Engineer: The target is an RNA-binding protein from Bacteroidota.

Target sequence: MGSYSIGEALNLLLERSKWKPKVTELRMREEWEAITSKTIAKYTRDVKLQNGVLTIYTDVAPLKQELFFGKEQLIRNINEYFKEMVVNDIVVK

Starting nanobody: QVQLVESGGGLVQPGGSLRLSCAASGFTFRDYLMNWVRQPPGKGLEWVSDIFTNPDFITYADSVEGRFTIIRDNDKKMVYLQMTSLKTEDTAVYYCARGLGLGISGNSGQGLDYEGQGTQVTVSS

Here is the predicted structure of the unmutated complex.
């Protein structure tokens, strides 16, 4: 049998769980242009991710409208980029 | 029925200029973000530029910024692409498109409606 303990494996998983949301949000912010587009990134002031809700901040009213109408496709594209379900809703502020 | 009809392509030498036109019909043109995209020979679609309903908001791909100008005319329902300082890598079929592109998979064209035949631009000496 391998020389690992269940307690060590569980602690590693718990530490990943603690840090994973922060890492995902950092990646979302740093890779935002690659995830979306040059246009979306140019007019995005900030993104925040909490409890599966991605908040996109923009001062550009036409972009708010386009993001609202396209949010289901954007959610699918983001989750495909991360290869897991990291976003389940988008709010545009 | 949405229709987008591109024109103005042709053969031009490097350093030359062309102006592409896109005539739009079948939708409320002034309410839509408009794009130019292109397909180089043997390659996928490449986004070039967009212009919002407020024409003060314009974005260009890095490869064309400073050389291309997108213009819209809501009264005529037209989008234009003024191309200058043309290079051989600008050779492509150019399409106008409606909507906001999502670039996660590169050239998928997701979120963009492009229905026209395109117009061929060939830059060759």
């Amino acid at each position: 049998m391998g020389s690992y303990s269940i307690g060590e494996a569980l602690n590693l998983l718990l530490e990943r769980s603690k840090w994973k949301p922060k890492v995902t949000e950092l990646r979302m912010r740093e890779e935002w242009e690659a995830i979306t587009s040059k246009t979306i990134a140019k007019y995005t002031r900030d993104v925040k991710l909490q409890n599966g809700v991605l908040t996109i901040y923009t001062d550009v009213a036409p972009l708010k409208q386009e993001l609202f109408f396209g949010k289901e496709q954007l959610i699918r594209n983001i989750n495909e980029y991360f290869k897991e379900m990291v976003v389940n809703d988008i709010v545009v502020k | 029925q949405v229709q987008l009809v591109e024109s103005g392509g042709g053969l031009v030498q490097p350093g030359g200029s062309l102006r592409l036109s896109c005539a739009a019909s079948g939708f409320t043109f002034r309410d839509y973000l408009m794009n130019w995209v292109r397909q180089p020979p043997g390659k996928g679609l490449e986004w070039v530029s967009d212009i919002f309903t407020n024409p003060d908001f314009i974005t260009y791909a890095d490869s064309v910024e400073g050389r291309f100008t997108i213009i819209r005319d809501n009264d005529k329902k037209m989008v234009y692409l003024q191309m200058t300082s043309l290079k051989t890598e600008d050779t492509a079929v150019y399409y106008c498109a409606r909507g906001l592109g999502l670039g996660i998979s590169g050239n998928s064209g997701q979120g963009l409606d492009y229905e026209g035949q395109g117009t061929q631009v060939t830059v060759s000496s």

All structures and binding effects discussed here are inferred by computation, not observed.

The first trial is F57L/T59K/I104G, numbering each chain sequentially. In the binder's CDR2, F57 rests against target Y43 and V60, and T59 against target K38 and T39. I104, in a later glycine-rich stretch, meets target N77. What happens?

Analyst: Computed binding goes down sharply, and the binder cannot be placed reliably. A lysine beside target K38 may be repelled, but any of the three mutations could be responsible.

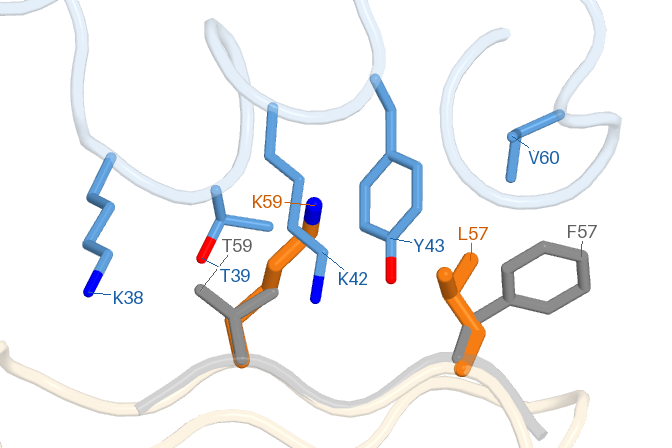
T59K and F57L overlaid on the earlier pose, with old side chains gray, new ones orange, and target residues including K38 and Y43 blue. The close-ups each come from a single predicted structure, whose polar contacts are dashed; the text counts only contacts that most of the models share.

Engineer: What about I104P alone, at that contact with target N77?

Analyst: It is expected to hurt, and again no dependable placement emerges. Proline may restrict the backbone in a way this stretch cannot accommodate.

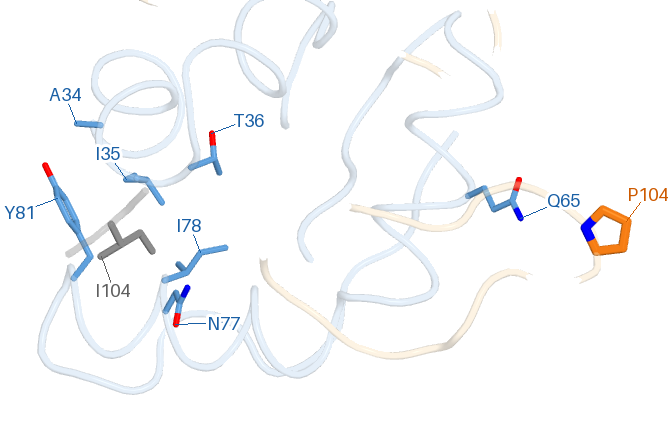
I104P overlaid on the earlier pose, near target I35 and N77.

Engineer: F57Y adds a hydroxyl to the ring lying against target Y43 and V60. How does it fare?

Analyst: The modelled interface improves, and Y57 joins the parent sequence. Its partners are unchanged, so the contacts don't explain the gain. Perhaps the polar tip suits a partly exposed site.

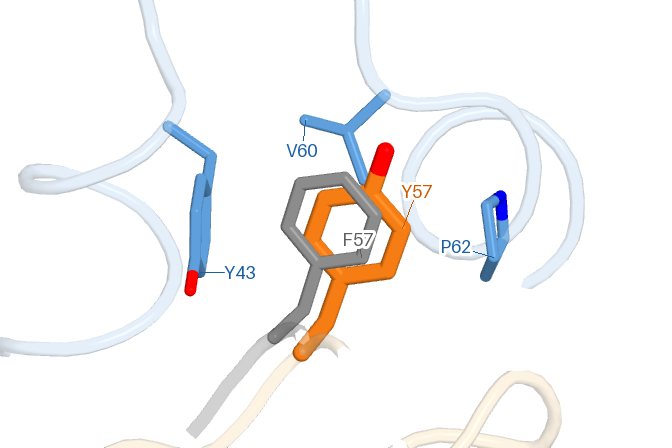
F57Y with target Y43, V60 and P62.

Engineer: Next is T53S/Q110G. In this parent sequence, CDR2's T53 grazes target P62, and Q110 has no lasting partner.

Analyst: Computed binding holds about level, and neither mutation is kept. S53 still grazes target P62 and G110 stays unengaged, suggesting that the removed atoms contribute little here.

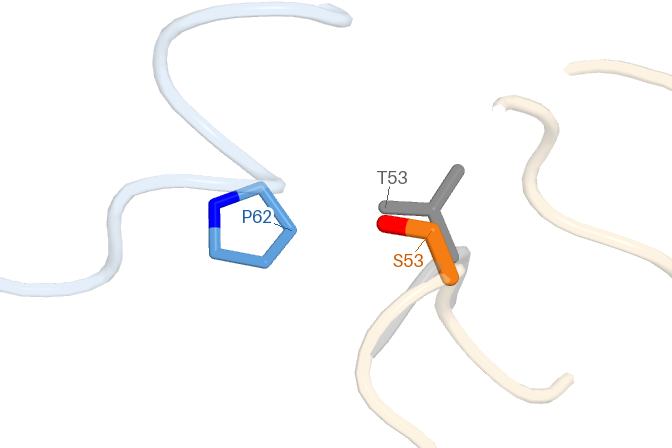
T53S beside target P62.

Engineer: And L33A/F52L/T53S? L33 in CDR1 brushes target E66, F52 in CDR2 covers target T39, Y43, P62 and L63, and T53 skims target P62.

Analyst: The combination is computed to be favorable and becomes the parent sequence. A33 sits against target E66 with a backbone hydrogen bond, L52 keeps target P62 and L63, and S53 retains its light touch. Binder D31 gains a backbone hydrogen bond to target Q65, and binder Y32 meets target F69. Smaller side chains may let CDR1 settle closer, though no single mutation can take the credit.

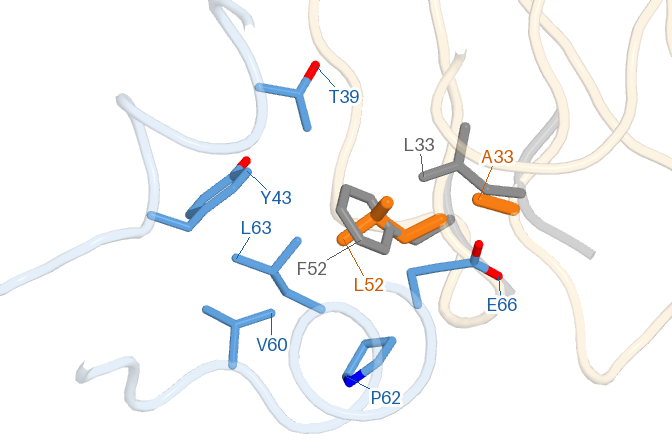
F52L and L33A with target P62, L63 and E66.

Engineer: What does D50S/N107Q do? D50 in CDR2 touches and hydrogen-bonds to target T39, while N107 has no regular contact.

Analyst: The modelled interface deteriorates badly. S50 keeps the bond, and binder I58 gains a backbone hydrogen bond to target Y43, but CDR1 releases target Q65 and F69. Aspartate's charge or shape may help orient the binder, although the effect of N107Q can't be separated.

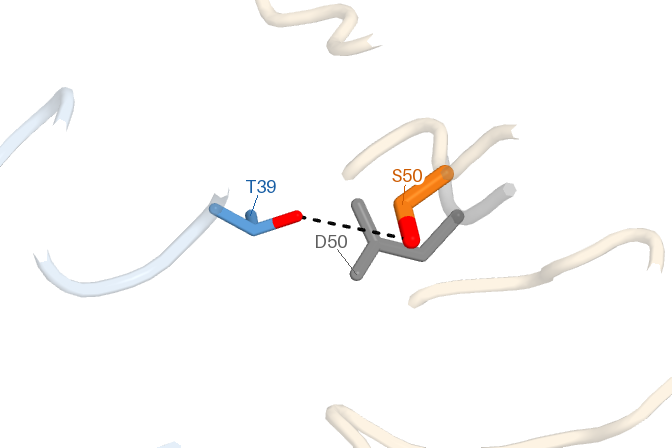
D50S beside target T39.

Engineer: L52I moves the branch point of the leucine touching target P62 and L63. Does that matter?

Analyst: Computed binding goes down steeply. I52 touches target Y43 and P62, while CDR1 loses its bond to target Q65 and its packing against target E66 and F69. Branching next to the backbone may change how the binder seats itself.

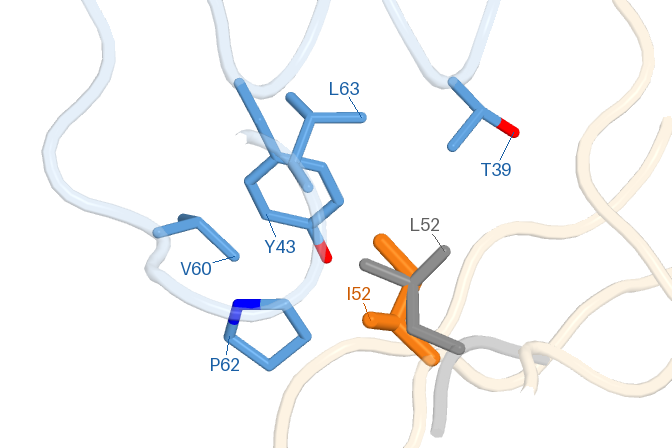
L52I with target Y43, P62 and L63.

Engineer: And L52Y, putting a ring at the same contact?

Analyst: That is computed to be strongly unfavorable. Y52 keeps target P62 and L63 and adds target T39, but binder Y32 leaves target F69. The bulk may hold CDR1 away, which fits the absence of that contact with the original phenylalanine.

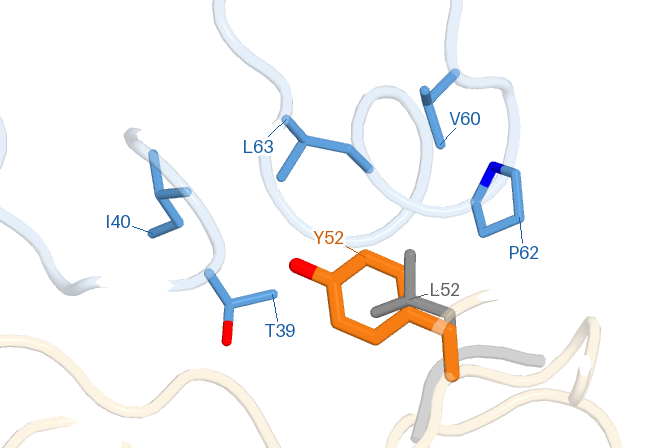
L52Y with target T39, P62 and L63.

Engineer: Now Y57F/I104P. Y57 lies against target Y43, V60 and P62, and I104 only brushes target A34.

Analyst: The pair is expected to hurt considerably. The binder shifts, F57 additionally reaches target L63, P104 has no stable partner, and CDR1 loses its bonds to target Q65 and E66. Both mutations may contribute, since each residue fares worse in an earlier single comparison.

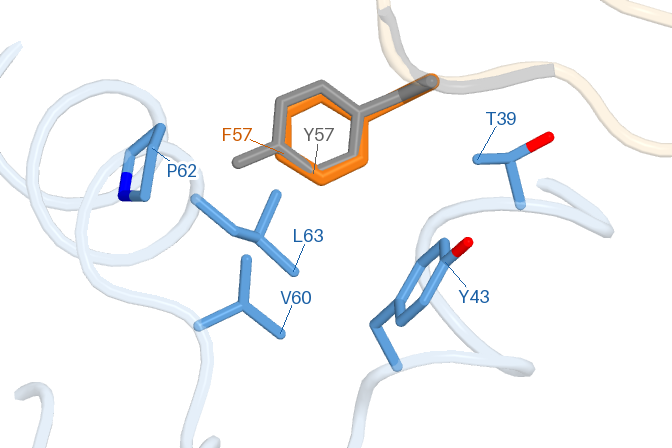
Y57F near target Y43, V60 and L63, with the old binder overlaid on the new pose.

Engineer: Y57F/T59R/I104Y changes those two positions along with T59, which touches target K38 and T39. What follows?

Analyst: A large fall in computed binding, with no trustworthy arrangement of the complex. Arginine near target K38 and K42 could be repelled, but this trial doesn't isolate it.

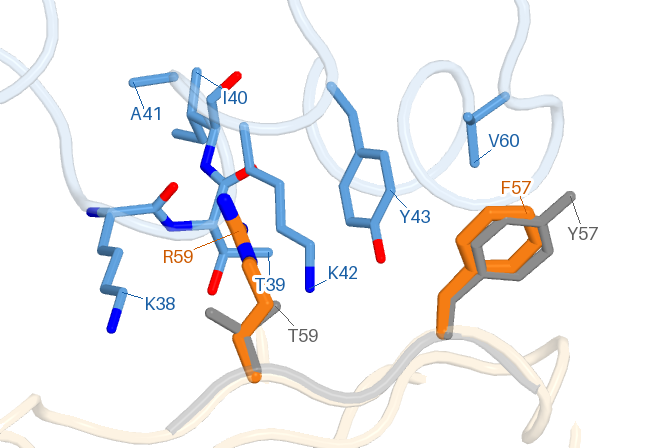
T59R and Y57F overlaid on the earlier pose, near target K38, K42 and Y43.

Engineer: How about I104K/S105G? I104 grazes target A34, and S105 has no persistent partner.

Analyst: It is computed to be very unfavorable, and the binder's position becomes uncertain. A charge near target I35 might be costly, or another glycine might loosen the stretch too much.

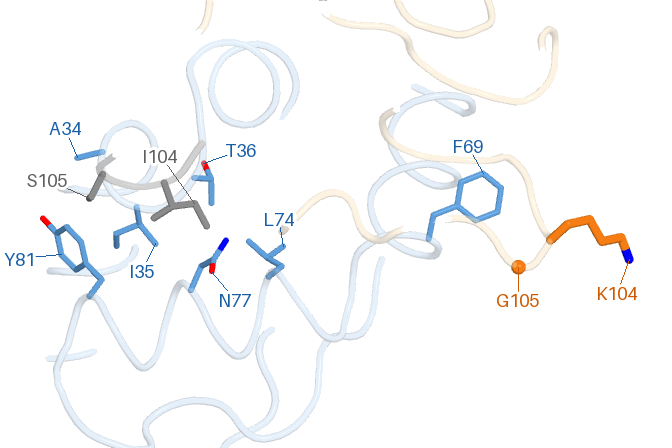
I104K and S105G overlaid on the earlier pose, near target A34, I35 and N77.

Engineer: Y57V/Q110T replaces the ring on target Y43, V60 and P62, and a glutamine just reaching target Q73 and N77. The result?

Analyst: The modelled interface deteriorates markedly. V57 retains only target Y43, and T110 is disengaged. Binder I58 loses its backbone hydrogen bond to target K42, and binder E65 its salt bridge to target K38. Valine is probably too short to span the patch, though Q110T may contribute.

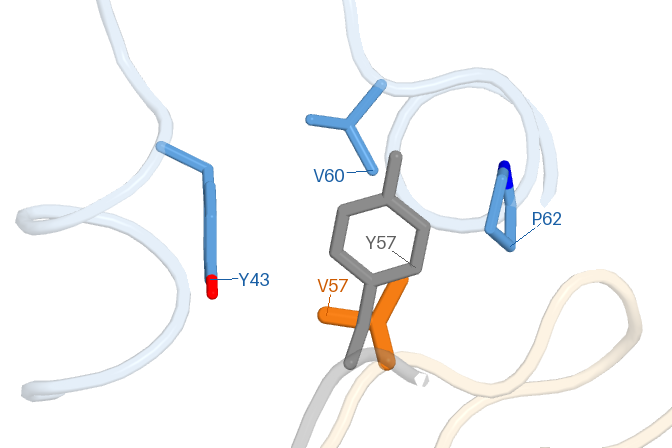
Y57V with target Y43, V60 and P62.

Engineer: In the glycine-rich stretch, L100 nestles against target I40 and E66. What does L100Y do?

Analyst: Computed binding goes down a long way. Y100 makes a backbone hydrogen bond to target E66 but lies against target F69 and G70, and binder L102 loses target L74. The ring seems too large for the space by target I40.

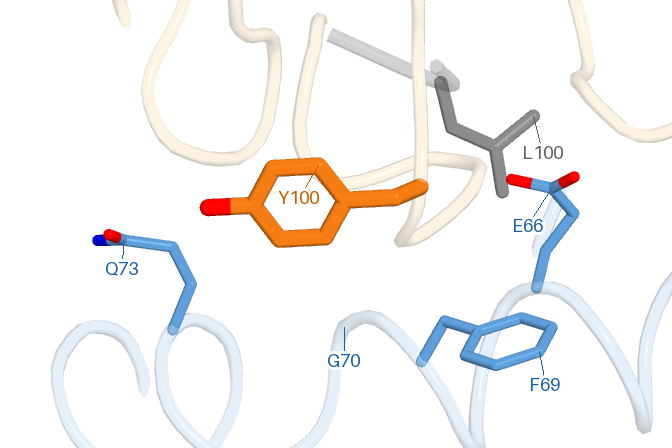
L100Y near target E66, F69 and G70, with the old binder overlaid on the new pose.

Engineer: L100I/G101A changes that same leucine and its neighbor, which has no stable contact. How does that compare?

Analyst: Computed binding goes up, and both enter the parent sequence. I100 keeps target I40 and E66 and adds target T39, while A101 forms a backbone hydrogen bond to target S37. Binder Q110 now bonds to target N77, and binder L52 trades target L63 for Y43. Isoleucine may fit better while alanine steadies the backbone, but their shares are unknown.

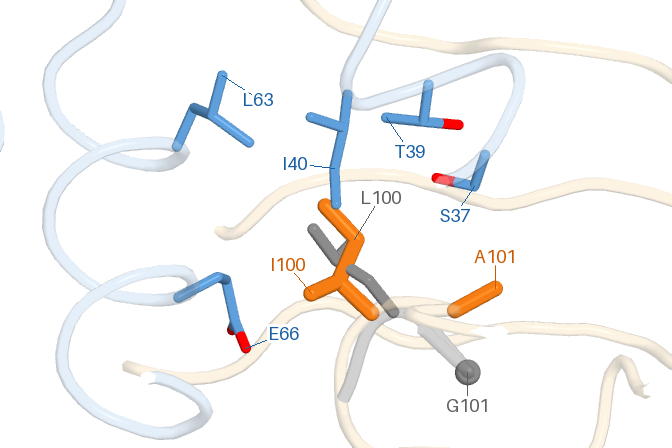
L100I and G101A with target S37, T39, I40 and E66.

Engineer: Consider D50Y/T59L/I104F. D50 bonds to target T39, T59 touches target K38, T39 and K42, and I104 now rests on target I35 and N77.

Analyst: This is expected to hurt severely, and no credible placement results. All three side chains grow, so crowding is plausible, though there are no contacts to confirm it.

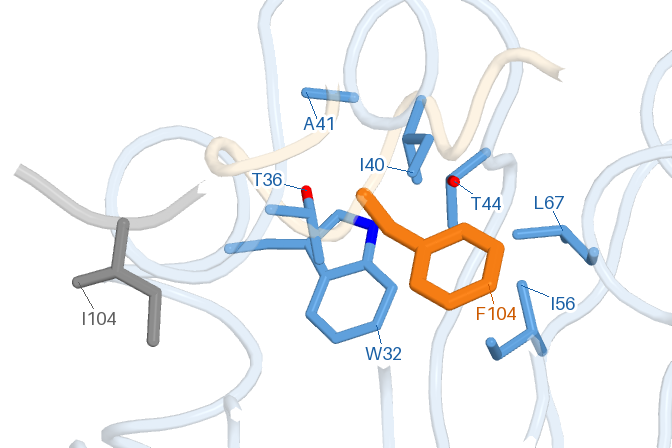
I104F overlaid on the earlier pose, with target W32, T36 and I40.

Engineer: And I104L alone, at the contact with target I35 and N77?

Analyst: Predicted binding is essentially unchanged, so I104 stays. L104 only skims target A34 and T36, suggesting that isoleucine's exact contacts are dispensable when a similar aliphatic residue replaces it.

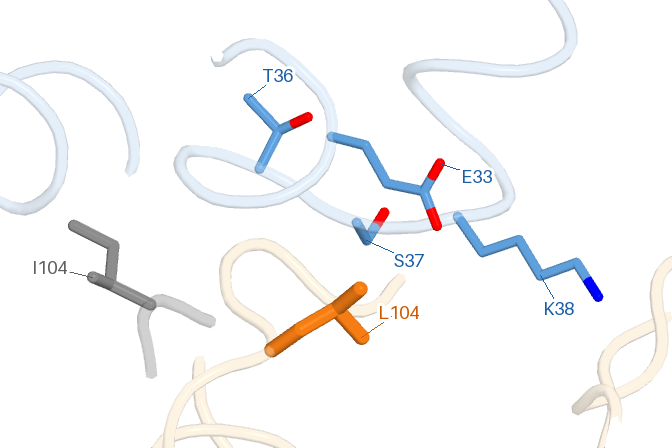
I104L near target T36 and S37, with the old binder overlaid on the new pose.

Engineer: Y32K replaces the CDR1 ring lying on target F69. What is the effect?

Analyst: It is computed to be roughly neutral and isn't kept. K32 forms a salt bridge with target E66, which may offset losing the ring contact and binder D31's bond to target Q65.

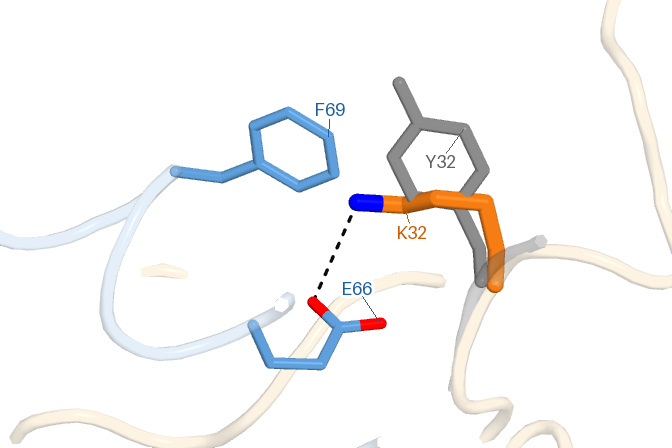
Y32K with target E66 and F69.

Engineer: What about I100N/Q110Y? I100 touches target T39, I40 and E66, and Q110 hydrogen-bonds to target N77.

Analyst: The modelled interface deteriorates greatly, and the binder moves. N100 keeps only target E66, while Y110 leans on target Q73 without the old bond. A polar amide probably suits target I40 poorly, though either mutation could drive the loss.

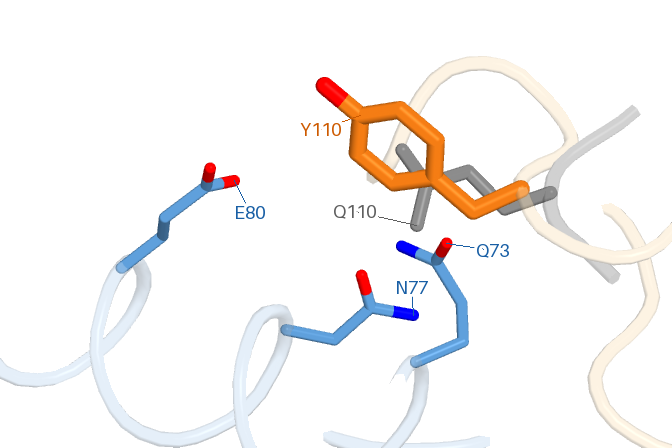
Q110Y with target Q73, N77 and E80.

Engineer: In G99A/G103R, G99 lightly touches target E66, and G103 skims target A34 through S37, plus N77. How does it fare?

Analyst: Computed binding goes down heavily. A99 still grazes target E66, and R103 only brushes target T36 and S37, while binder I100 loses target T39 and E66. One or both glycines may permit the backbone shape that seats I100.

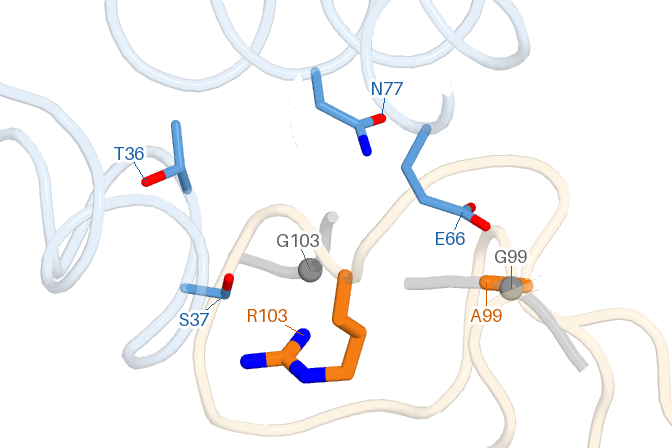
G103R and G99A with target T36, S37, E66 and N77.

Engineer: Which design is best overall?

Analyst: The one carrying L33A/F52L/T53S/F57Y/L100I/G101A. Its predicted binding is far better than the start's, and its interface is modelled with confidence.

Final sequence: QVQLVESGGGLVQPGGSLRLSCAASGFTFRDYAMNWVRQPPGKGLEWVSDILSNPDYITYADSVEGRFTIIRDNDKKMVYLQMTSLKTEDTAVYYCARGIALGISGNSGQGLDYEGQGTQVTVSS

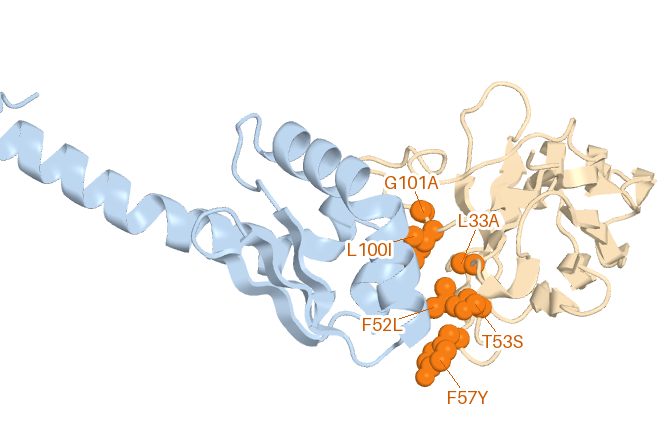
The whole final complex, with the target pale blue, the binder pale orange, and side chains that differ from the start as orange spheres.

Engineer: So what does this target want from a binder?

Analyst: The predictions favor closely sized side chains on its mostly helical face. In CDR2, that means tyrosine at 57 across target Y43, V60 and P62, leucine at 52, and D50 and T59 retained around target T39. In CDR1, a small residue at 33 accompanies backbone hydrogen bonds to target Q65 and E66, while 32 accepts tyrosine or lysine. The binder's I100/A101 pair suits target S37, T39 and I40, and 104 accepts isoleucine or leucine. Binder W47, Y60 and D62 engage target K38, and binder L102 meets target G70, Q73 and N77, though none of these is varied.

The predictions disfavor isoleucine or tyrosine at 52, tyrosine at 100 and proline at 104. Less certainly, because the mutations come in combinations, they also disfavor positive charge at 59 or 104, small aliphatic residues at 57, asparagine at 100, rings at 104, and replacing binder D50 or the glycines at 99 and 103.